Target, an Enterobacterales polysaccharide deacetylase family protein (possibly a single domain): MKRIHLSFDDGPHPVNTLQILETLKEYNIKATFFVLGERVKNYGSIVEEIIAEGHRVGNHTYDHKDLTTLSEQEITDEIRTTEKLIAQHAPVDHIIRPPYGSRNTKVNNGACNLNCVSACF

Starting binder, a nanobody: QVQLVESGGGLVQPGGSLRLSCAASGFTSSIDFYGWYRQAPGKQRELVARFYTSGSTGYADSVKGRFTISGDNAKNTVYLQMNSLKPEDTAVYYCNAADRGSGPLGYYNPYWGQGTQVTVSS

Modelled complex:
């Protein structure tokens, strides 16, 4: 049986994320929201609504940089800072989606230092 | 059948205290977290406090230092101690709890109580 897994990146957005939540509720669909730390700082209440409606929250780094351009420590800082911001509003599931889908050994090592399940290969 | 029953609401003067309780029953899976939300007339509901059954807690900025959430995992009960109450705290307070159940993607199954009124007025 084929399954469709909905996910949304780059949120939370003060209008669009709330509209998506209303639509998902109408169709009784669950999704994963990969959020940016800089947006969680300003819109943490929307992260709380994501959890209240039964969805999952994942980590999309702090400010959407291409992680392959960063040092291993900078990658760890991007992920860790965002994880701490998420934790104020939601359970931390230790899942990450890198911006642009960009991955290399440094990105994987930086994420693995934080025990992020989807990044430990 | 899952049921959340809130109690402890009422009328209190500014500066007063109330303690809300929420007793959960009927869960077939372990509860992952509880939350207290509130909704005042004409406003969107907002998270007040969250209790994770691991022991961690979180609070809205508007209640930090005044409200304390705590839980008794053995009784499937969560409490909200509300001190230094202000008229702005007037709202219906809803208990929320979630488990993951046996779902294939680890999404949460959220449940809600019917709410208890808190009114802060002189």
């Amino acid at each position: 049986m084929k399954r469709i897994h909905l996910s949304f990146d780059d949120g939370p957005h003060p209008v669009n994320t709330l509209q998506i939540l209303e639509t998902l509720k109408e169709y009784n669909i669950k999704a994963t929201f990969f959020v940016l730390g800089e947006r969680v700082k300003n819109y943490g209440s929307i992260v709380e609504e994501i959890i209240a409606e039964g969805h999952r929250v994942g980590n999309h780094t702090y400010d959407h940089k291409d992680l392959t351009t960063l040092s291993e420590q900078e990658i760890t800082d991007e992920i860790r800072t965002t994880e701490k911001l998420i934790a104020q509003h939601a359970p931390v599931d230790h899942i990450i989606r890198p911006p642009y889908g960009s991955r290399n050994t440094k990105v994987n090592n930086g994420a693995c230092n934080l025990n992020c399940v989807s990044a430990c290969f | 059948q899952v049921q959340l029953v809130e109690s402890g609401g009422g009328l209190v003067q500014p500066g007063g205290s109330l303690r809300l309780s929420c007793a959960a029953s009927g869960f077939t899976s372990s509860i992952d977290f509880y939350g207290w939300y509130r909704q005042a007339p004409g406003k969107q509901r907002e998270l007040v406090a969250r209790f994770y059954t691991s022991g961690s807690t979180g609070y809205a900025d508007s209640v930090k230092g005044r409200f304390t959430i705590s839980g008794d995992n053995a009784k499937n009960t969560v409490y909200l101690q509300m001190n230094s109450l202000k008229p702005e705290d007037t709202a219906v307070y809803y208990c929320n709890a979630a488990d993951r159940g046996s779902g294939p993607l680890g999404y949460y199954n959220p449940y809600w109580g019917q709410g208890t009124q808190v009114t802060v007025s002189s």

The site spans a helix bearing target Glu48, Ala52 and Glu53, a helix and loop from Ala87 to Asp93, and a strand-and-loop surface around His5, Lys30, Gly54 and Arg56. The nanobody's framework lies against the first helix, CDR2 meets the region around Pro91, and CDR3 reaches the strands. Residues are numbered sequentially along each chain, not by an antibody scheme. All structures here are computed models, and every binding outcome is a prediction drawn from them, not a measurement.

## Step 1: positions 52 and 108

Grafting tyrosine 52 to glutamate and tyrosine 108 to tryptophan onto the starting binder greatly improves its predicted grip. Glu52 gives up the tyrosine's hydrogen bond to the target's Ala90 backbone but stays against Pro91, while binder Arg50 gains a bond to the Ala87 backbone. Trp108 keeps its backbone bond to target Gly54 and offers a broader ring to Gly54 and Pro91. This step cannot divide the credit, and both replacements enter the current lead.

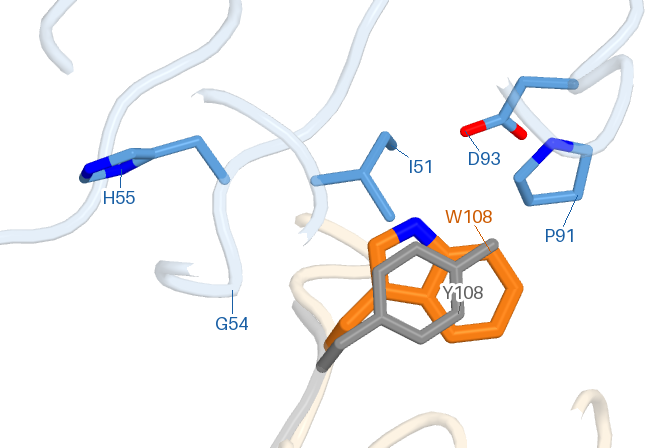
Tyrosine 108 to tryptophan near target Gly54 and Pro91, with the old side chain gray, the new one orange and target residues blue. Only one of the repeated predictions is pictured each time, with dashes for its possible hydrogen bonds; the text follows the consensus of the predictions, so the two can differ.

## Step 2: positions 33 and 52

With phenylalanine 33 to lysine and glutamate 52 to asparagine, affinity is estimated to be lower than the current lead's. Lys33 forms a salt bridge with target Glu48 and Asn52 bonds to the Gln88 backbone, but both positions leave Pro91. Binder Arg50 and Trp108 also lose their bonds to Ala87 and Gly54. The new polar contacts apparently cannot repay these losses, and the pair is dropped.

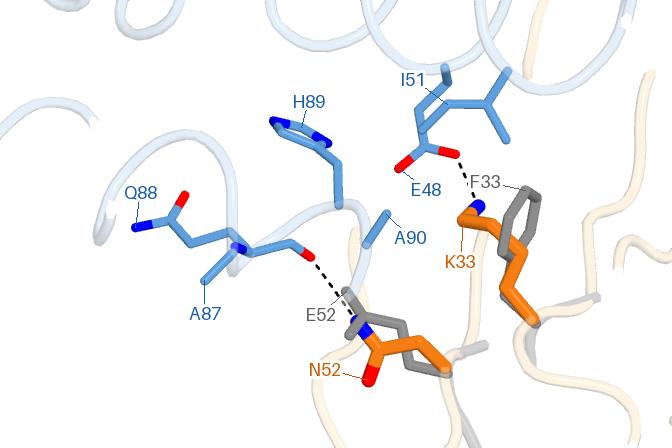
Phenylalanine 33 to lysine and glutamate 52 to asparagine near target Glu48 and Gln88, with the old binder laid onto the new pose.

## Step 3: position 108

Returning tryptophan 108 to tyrosine seems to hurt predicted binding. Tyrosine retains the contacts with target Gly54 and Pro91 and even adds Ile51, so the contacts alone do not explain the decline. The larger indole may cover this flat patch better, and Trp108 stays.

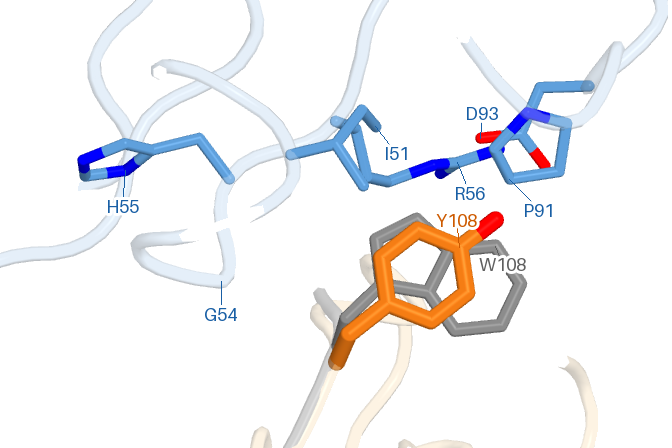
Tryptophan 108 to tyrosine beside target Ile51, Gly54 and Pro91.

## Step 4: positions 100 and 110

The variant with arginine 100 to lysine and proline 110 to isoleucine is modelled as roughly equivalent to the current lead. Lys100 loses the salt bridge to target Asp93 and remains near the like-charged Arg56, while Ile110 rests on Gly54 as proline did. The bridge may be worth little beside that repulsion. Neither replacement is kept.

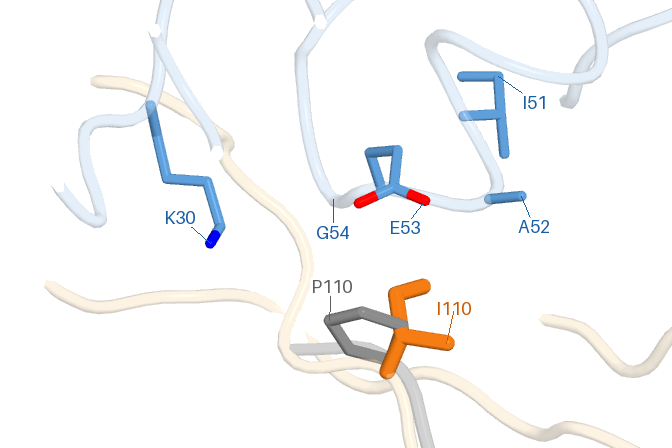
Proline 110 to isoleucine near target Ala52 and Gly54.

## Step 5: positions 105 and 106

Leucine 105 to proline with glycine 106 to asparagine probably does little to predicted affinity. Proline, which has no backbone NH, still touches target His5 but loses Phe121 and the backbone bond to Arg56. Position 106 only grazes Arg56 either way. The contacts leave this tolerance unexplained, and the lead is unchanged.

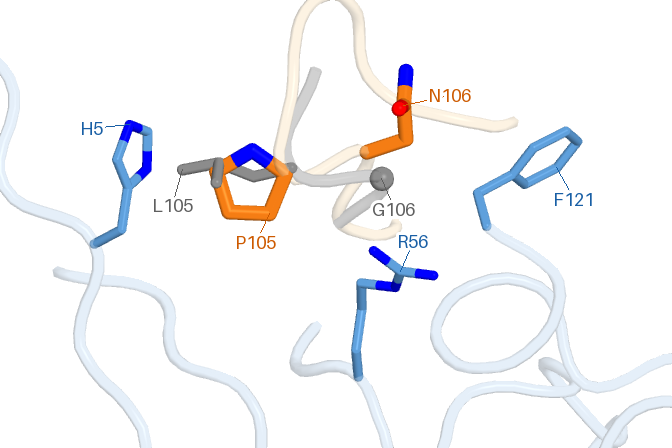
Leucine 105 to proline and glycine 106 to asparagine near target His5, Arg56 and Phe121.

## Step 6: positions 106 and 107

Adding glycine 106 to threonine and tyrosine 107 to lysine sharply loosens the predicted grip. No reliable complex emerges, so the new contacts are unknown. Tyr107 lies against target Lys30, Ala31 and Arg56, where a lysine could be repelled, and branched threonine might strain the loop. Both are discarded.

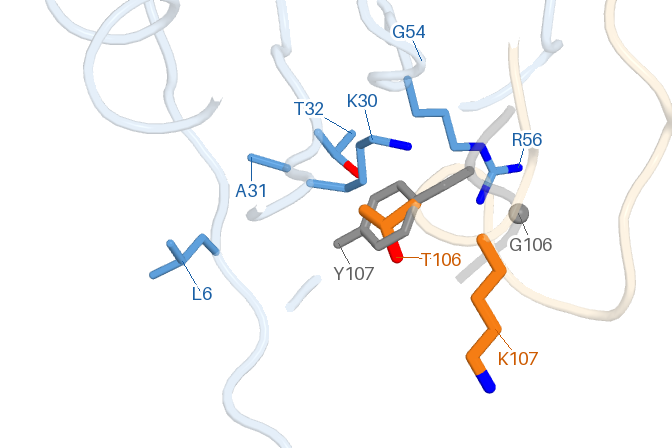
Glycine 106 to threonine and tyrosine 107 to lysine near target Lys30 and Arg56, with the variant laid onto the earlier pose.

## Step 7: positions 100 and 107

For arginine 100 to histidine with tyrosine 107 to asparagine, estimated affinity falls far below the current lead's. The binder's placement again becomes uncertain. Histidine is unlikely to preserve the bridge to target Asp93, and asparagine may be too short to cover Lys30 and Ala31. Either could be responsible, and neither is kept.

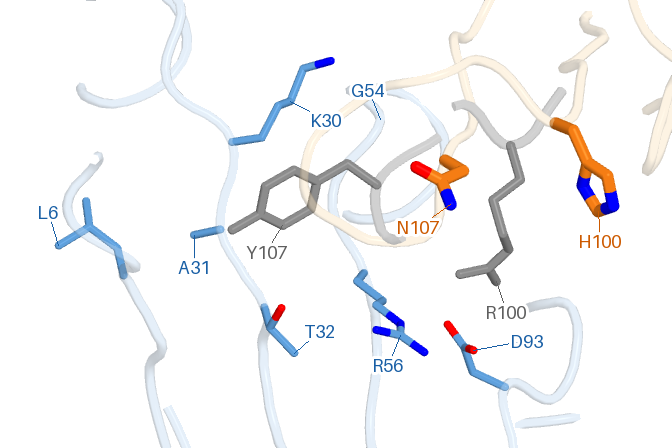
Arginine 100 to histidine and tyrosine 107 to asparagine near target Asp93, Lys30 and Ala31, with the variant laid onto the earlier pose.

## Step 8: position 105

Changing leucine 105 to phenylalanine seems to help predicted binding. The ring keeps leucine's contacts with target His5 and Phe121, preserves the backbone bond to Arg56, and extends to Arg3 and Ile4. A flat aromatic face plausibly suits histidine and arginine neighbors, although binder Tyr107 slips off Arg56. Phe105 joins the lead.

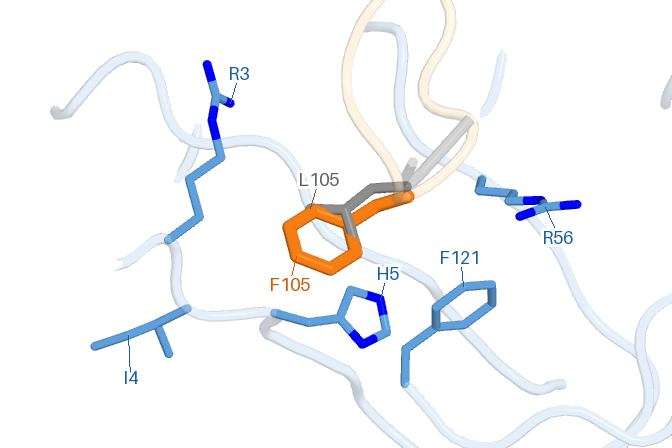
Leucine 105 to phenylalanine beside target Arg3, Ile4, His5 and Phe121.

## Step 9: positions 105 and 107

Combining phenylalanine 105 to glutamine with tyrosine 107 to tryptophan gives a severely compromised binder in the model. Gln105 hydrogen-bonds to target His5 but abandons Arg3, Ile4 and Phe121. Trp107 leaves His5 and shifts its hydrogen bond from the Lys30 backbone to Ala31. Thinner packing around His5 is a plausible cause, though neither replacement is isolated. The lead stands.

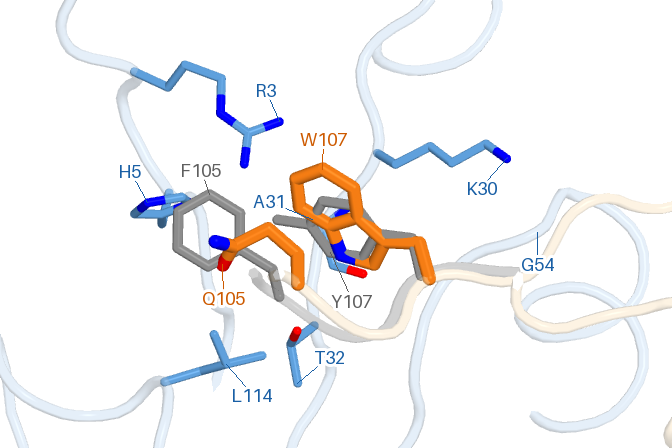
Phenylalanine 105 to glutamine and tyrosine 107 to tryptophan near target Arg3, His5, Lys30 and Ala31.

## Step 10: positions 58 and 98

Glycine 58 to tyrosine with alanine 98 to glutamine points to a possible gain in predicted affinity. Neither small residue had a steady contact. Tyr58 now lies on target Ala87 and Gln88, Gln98 bonds to the Ile51 backbone, and binder Arg50 adds a bond to the Ala90 backbone. The longer side chains appear to recruit unused surface, and they enter the lead together.

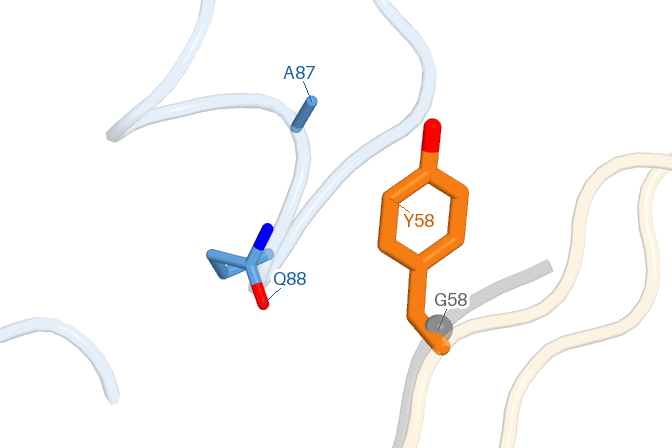
Glycine 58 to tyrosine beside target Ala87 and Gln88.

## Step 11: position 50

Introducing arginine 50 to isoleucine greatly weakens the current lead's predicted hold. Arg50 bonds to the backbone of target Ala87 and Ala90 and rests against Ala90 and Pro91. Carbonyls at a helix end suit a positively charged hydrogen-bond donor, which isoleucine cannot supply. The variant finds no convincing pose, and arginine stays.

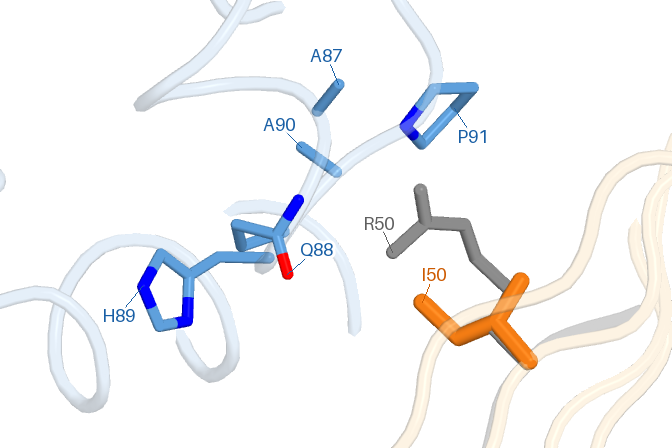
Arginine 50 to isoleucine near target Ala87, Ala90 and Pro91, with the variant laid onto the earlier pose.

## Step 12: positions 50 and 105

With arginine 50 to alanine and phenylalanine 105 to isoleucine, affinity is estimated to be much lower. The complex is too uncertain to yield contacts. Losing Arg50 could suffice, given the previous step, so this says little about isoleucine against target Arg3 and His5. Both replacements are dropped.

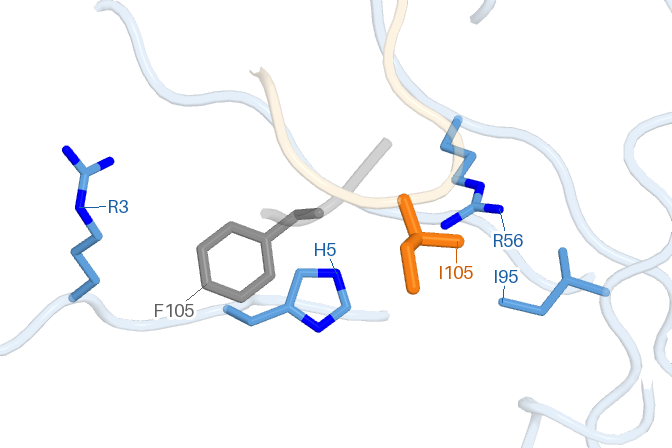
Phenylalanine 105 to isoleucine near target Arg3 and His5, with the variant laid onto the earlier pose.

## Step 13: position 50

The arginine 50 to methionine change seems to hurt predicted binding badly, and no dependable pose remains. Methionine is long and flexible but cannot donate hydrogen bonds to target Ala87 and Ala90. Like isoleucine and alanine, it suggests that the charged tip matters. Arg50 is retained.

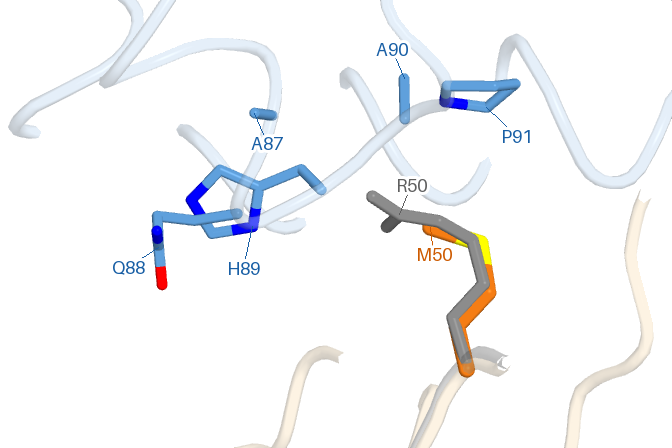
Arginine 50 to methionine near target Ala87 and Ala90, with the variant laid onto the earlier pose.

## Step 14: position 52

The glutamate 52 to phenylalanine variant behaves as a weaker binder in the model. The ring adds target Ala90 to the Pro91 contact, but binder Arg50 loses its bonds to Ala87 and Ala90. The Ala87 bond is also absent in the designs with tyrosine or asparagine at 52, so glutamate may help hold Arg50 in position. Glu52 stays.

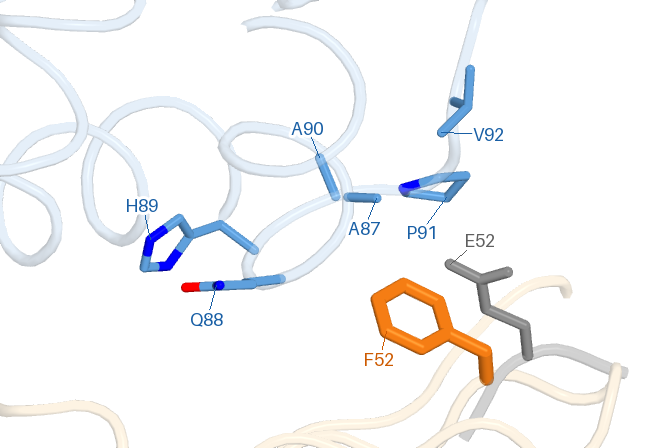
Glutamate 52 to phenylalanine beside target Ala90 and Pro91.

## Step 15: position 107

Tyrosine 107 to glutamine registers as possibly neutral for predicted affinity. Glutamine keeps only the contact with target Lys30, giving up His5, Ala31 and the tyrosine's hydrogen bonds. The ring thus appears dispensable in this lead, and its loss alone may not explain steps 6 and 7. The replacement is not adopted.

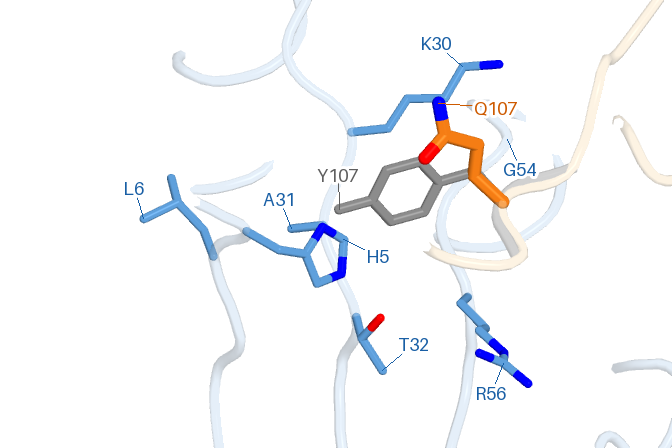
Tyrosine 107 to glutamine near target His5, Lys30 and Ala31.

## The final design

The best design is the lead from step 10, which carries Glu52, Tyr58, Gln98, Phe105 and Trp108. Its modelled interface is confident, and it is predicted to bind far better than the start.

Final sequence: QVQLVESGGGLVQPGGSLRLSCAASGFTSSIDFYGWYRQAPGKQRELVARFETSGSTYYADSVKGRFTISGDNAKNTVYLQMNSLKPEDTAVYYCNAQDRGSGPFGYWNPYWGQGTQVTVSS

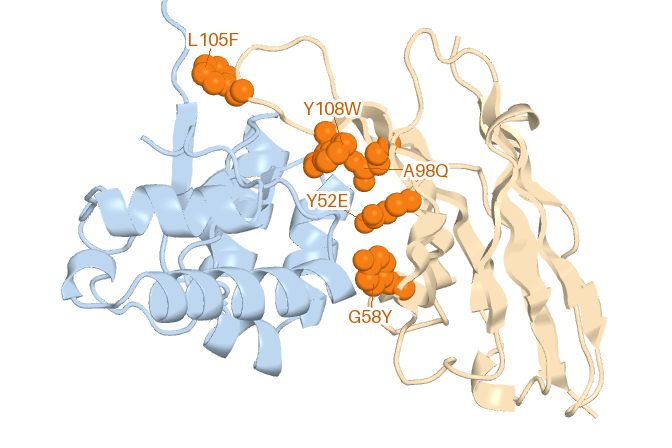
The final complex, with the target pale blue, the binder pale orange and side chains that differ from the start as orange spheres.

## What this target wants

The predictions favor, most clearly, binder Arg50 bonding to the target backbone at Ala87 and Ala90, with Glu52 beside it. They prefer tryptophan at 108 over target Gly54 and Pro91, and phenylalanine at 105 against Arg3 and His5. Tyr58 and Gln98 are favored as a pair. Phe33 on target Ile51 and Pro91 is worth keeping on weaker evidence, while the salt bridges from binder Arg45 to Glu49 and Glu53 persist but are untested.

Binder positions 100 and 110 tolerate lysine and isoleucine together, and 107 accepts glutamine, though lysine, asparagine and tryptophan there each occur in strongly disfavored pairs. The predictions argue against nonpolar residues at 50, an aromatic ring at 52 that unsettles Arg50, and trading packing on Pro91 or around His5 for new polar contacts.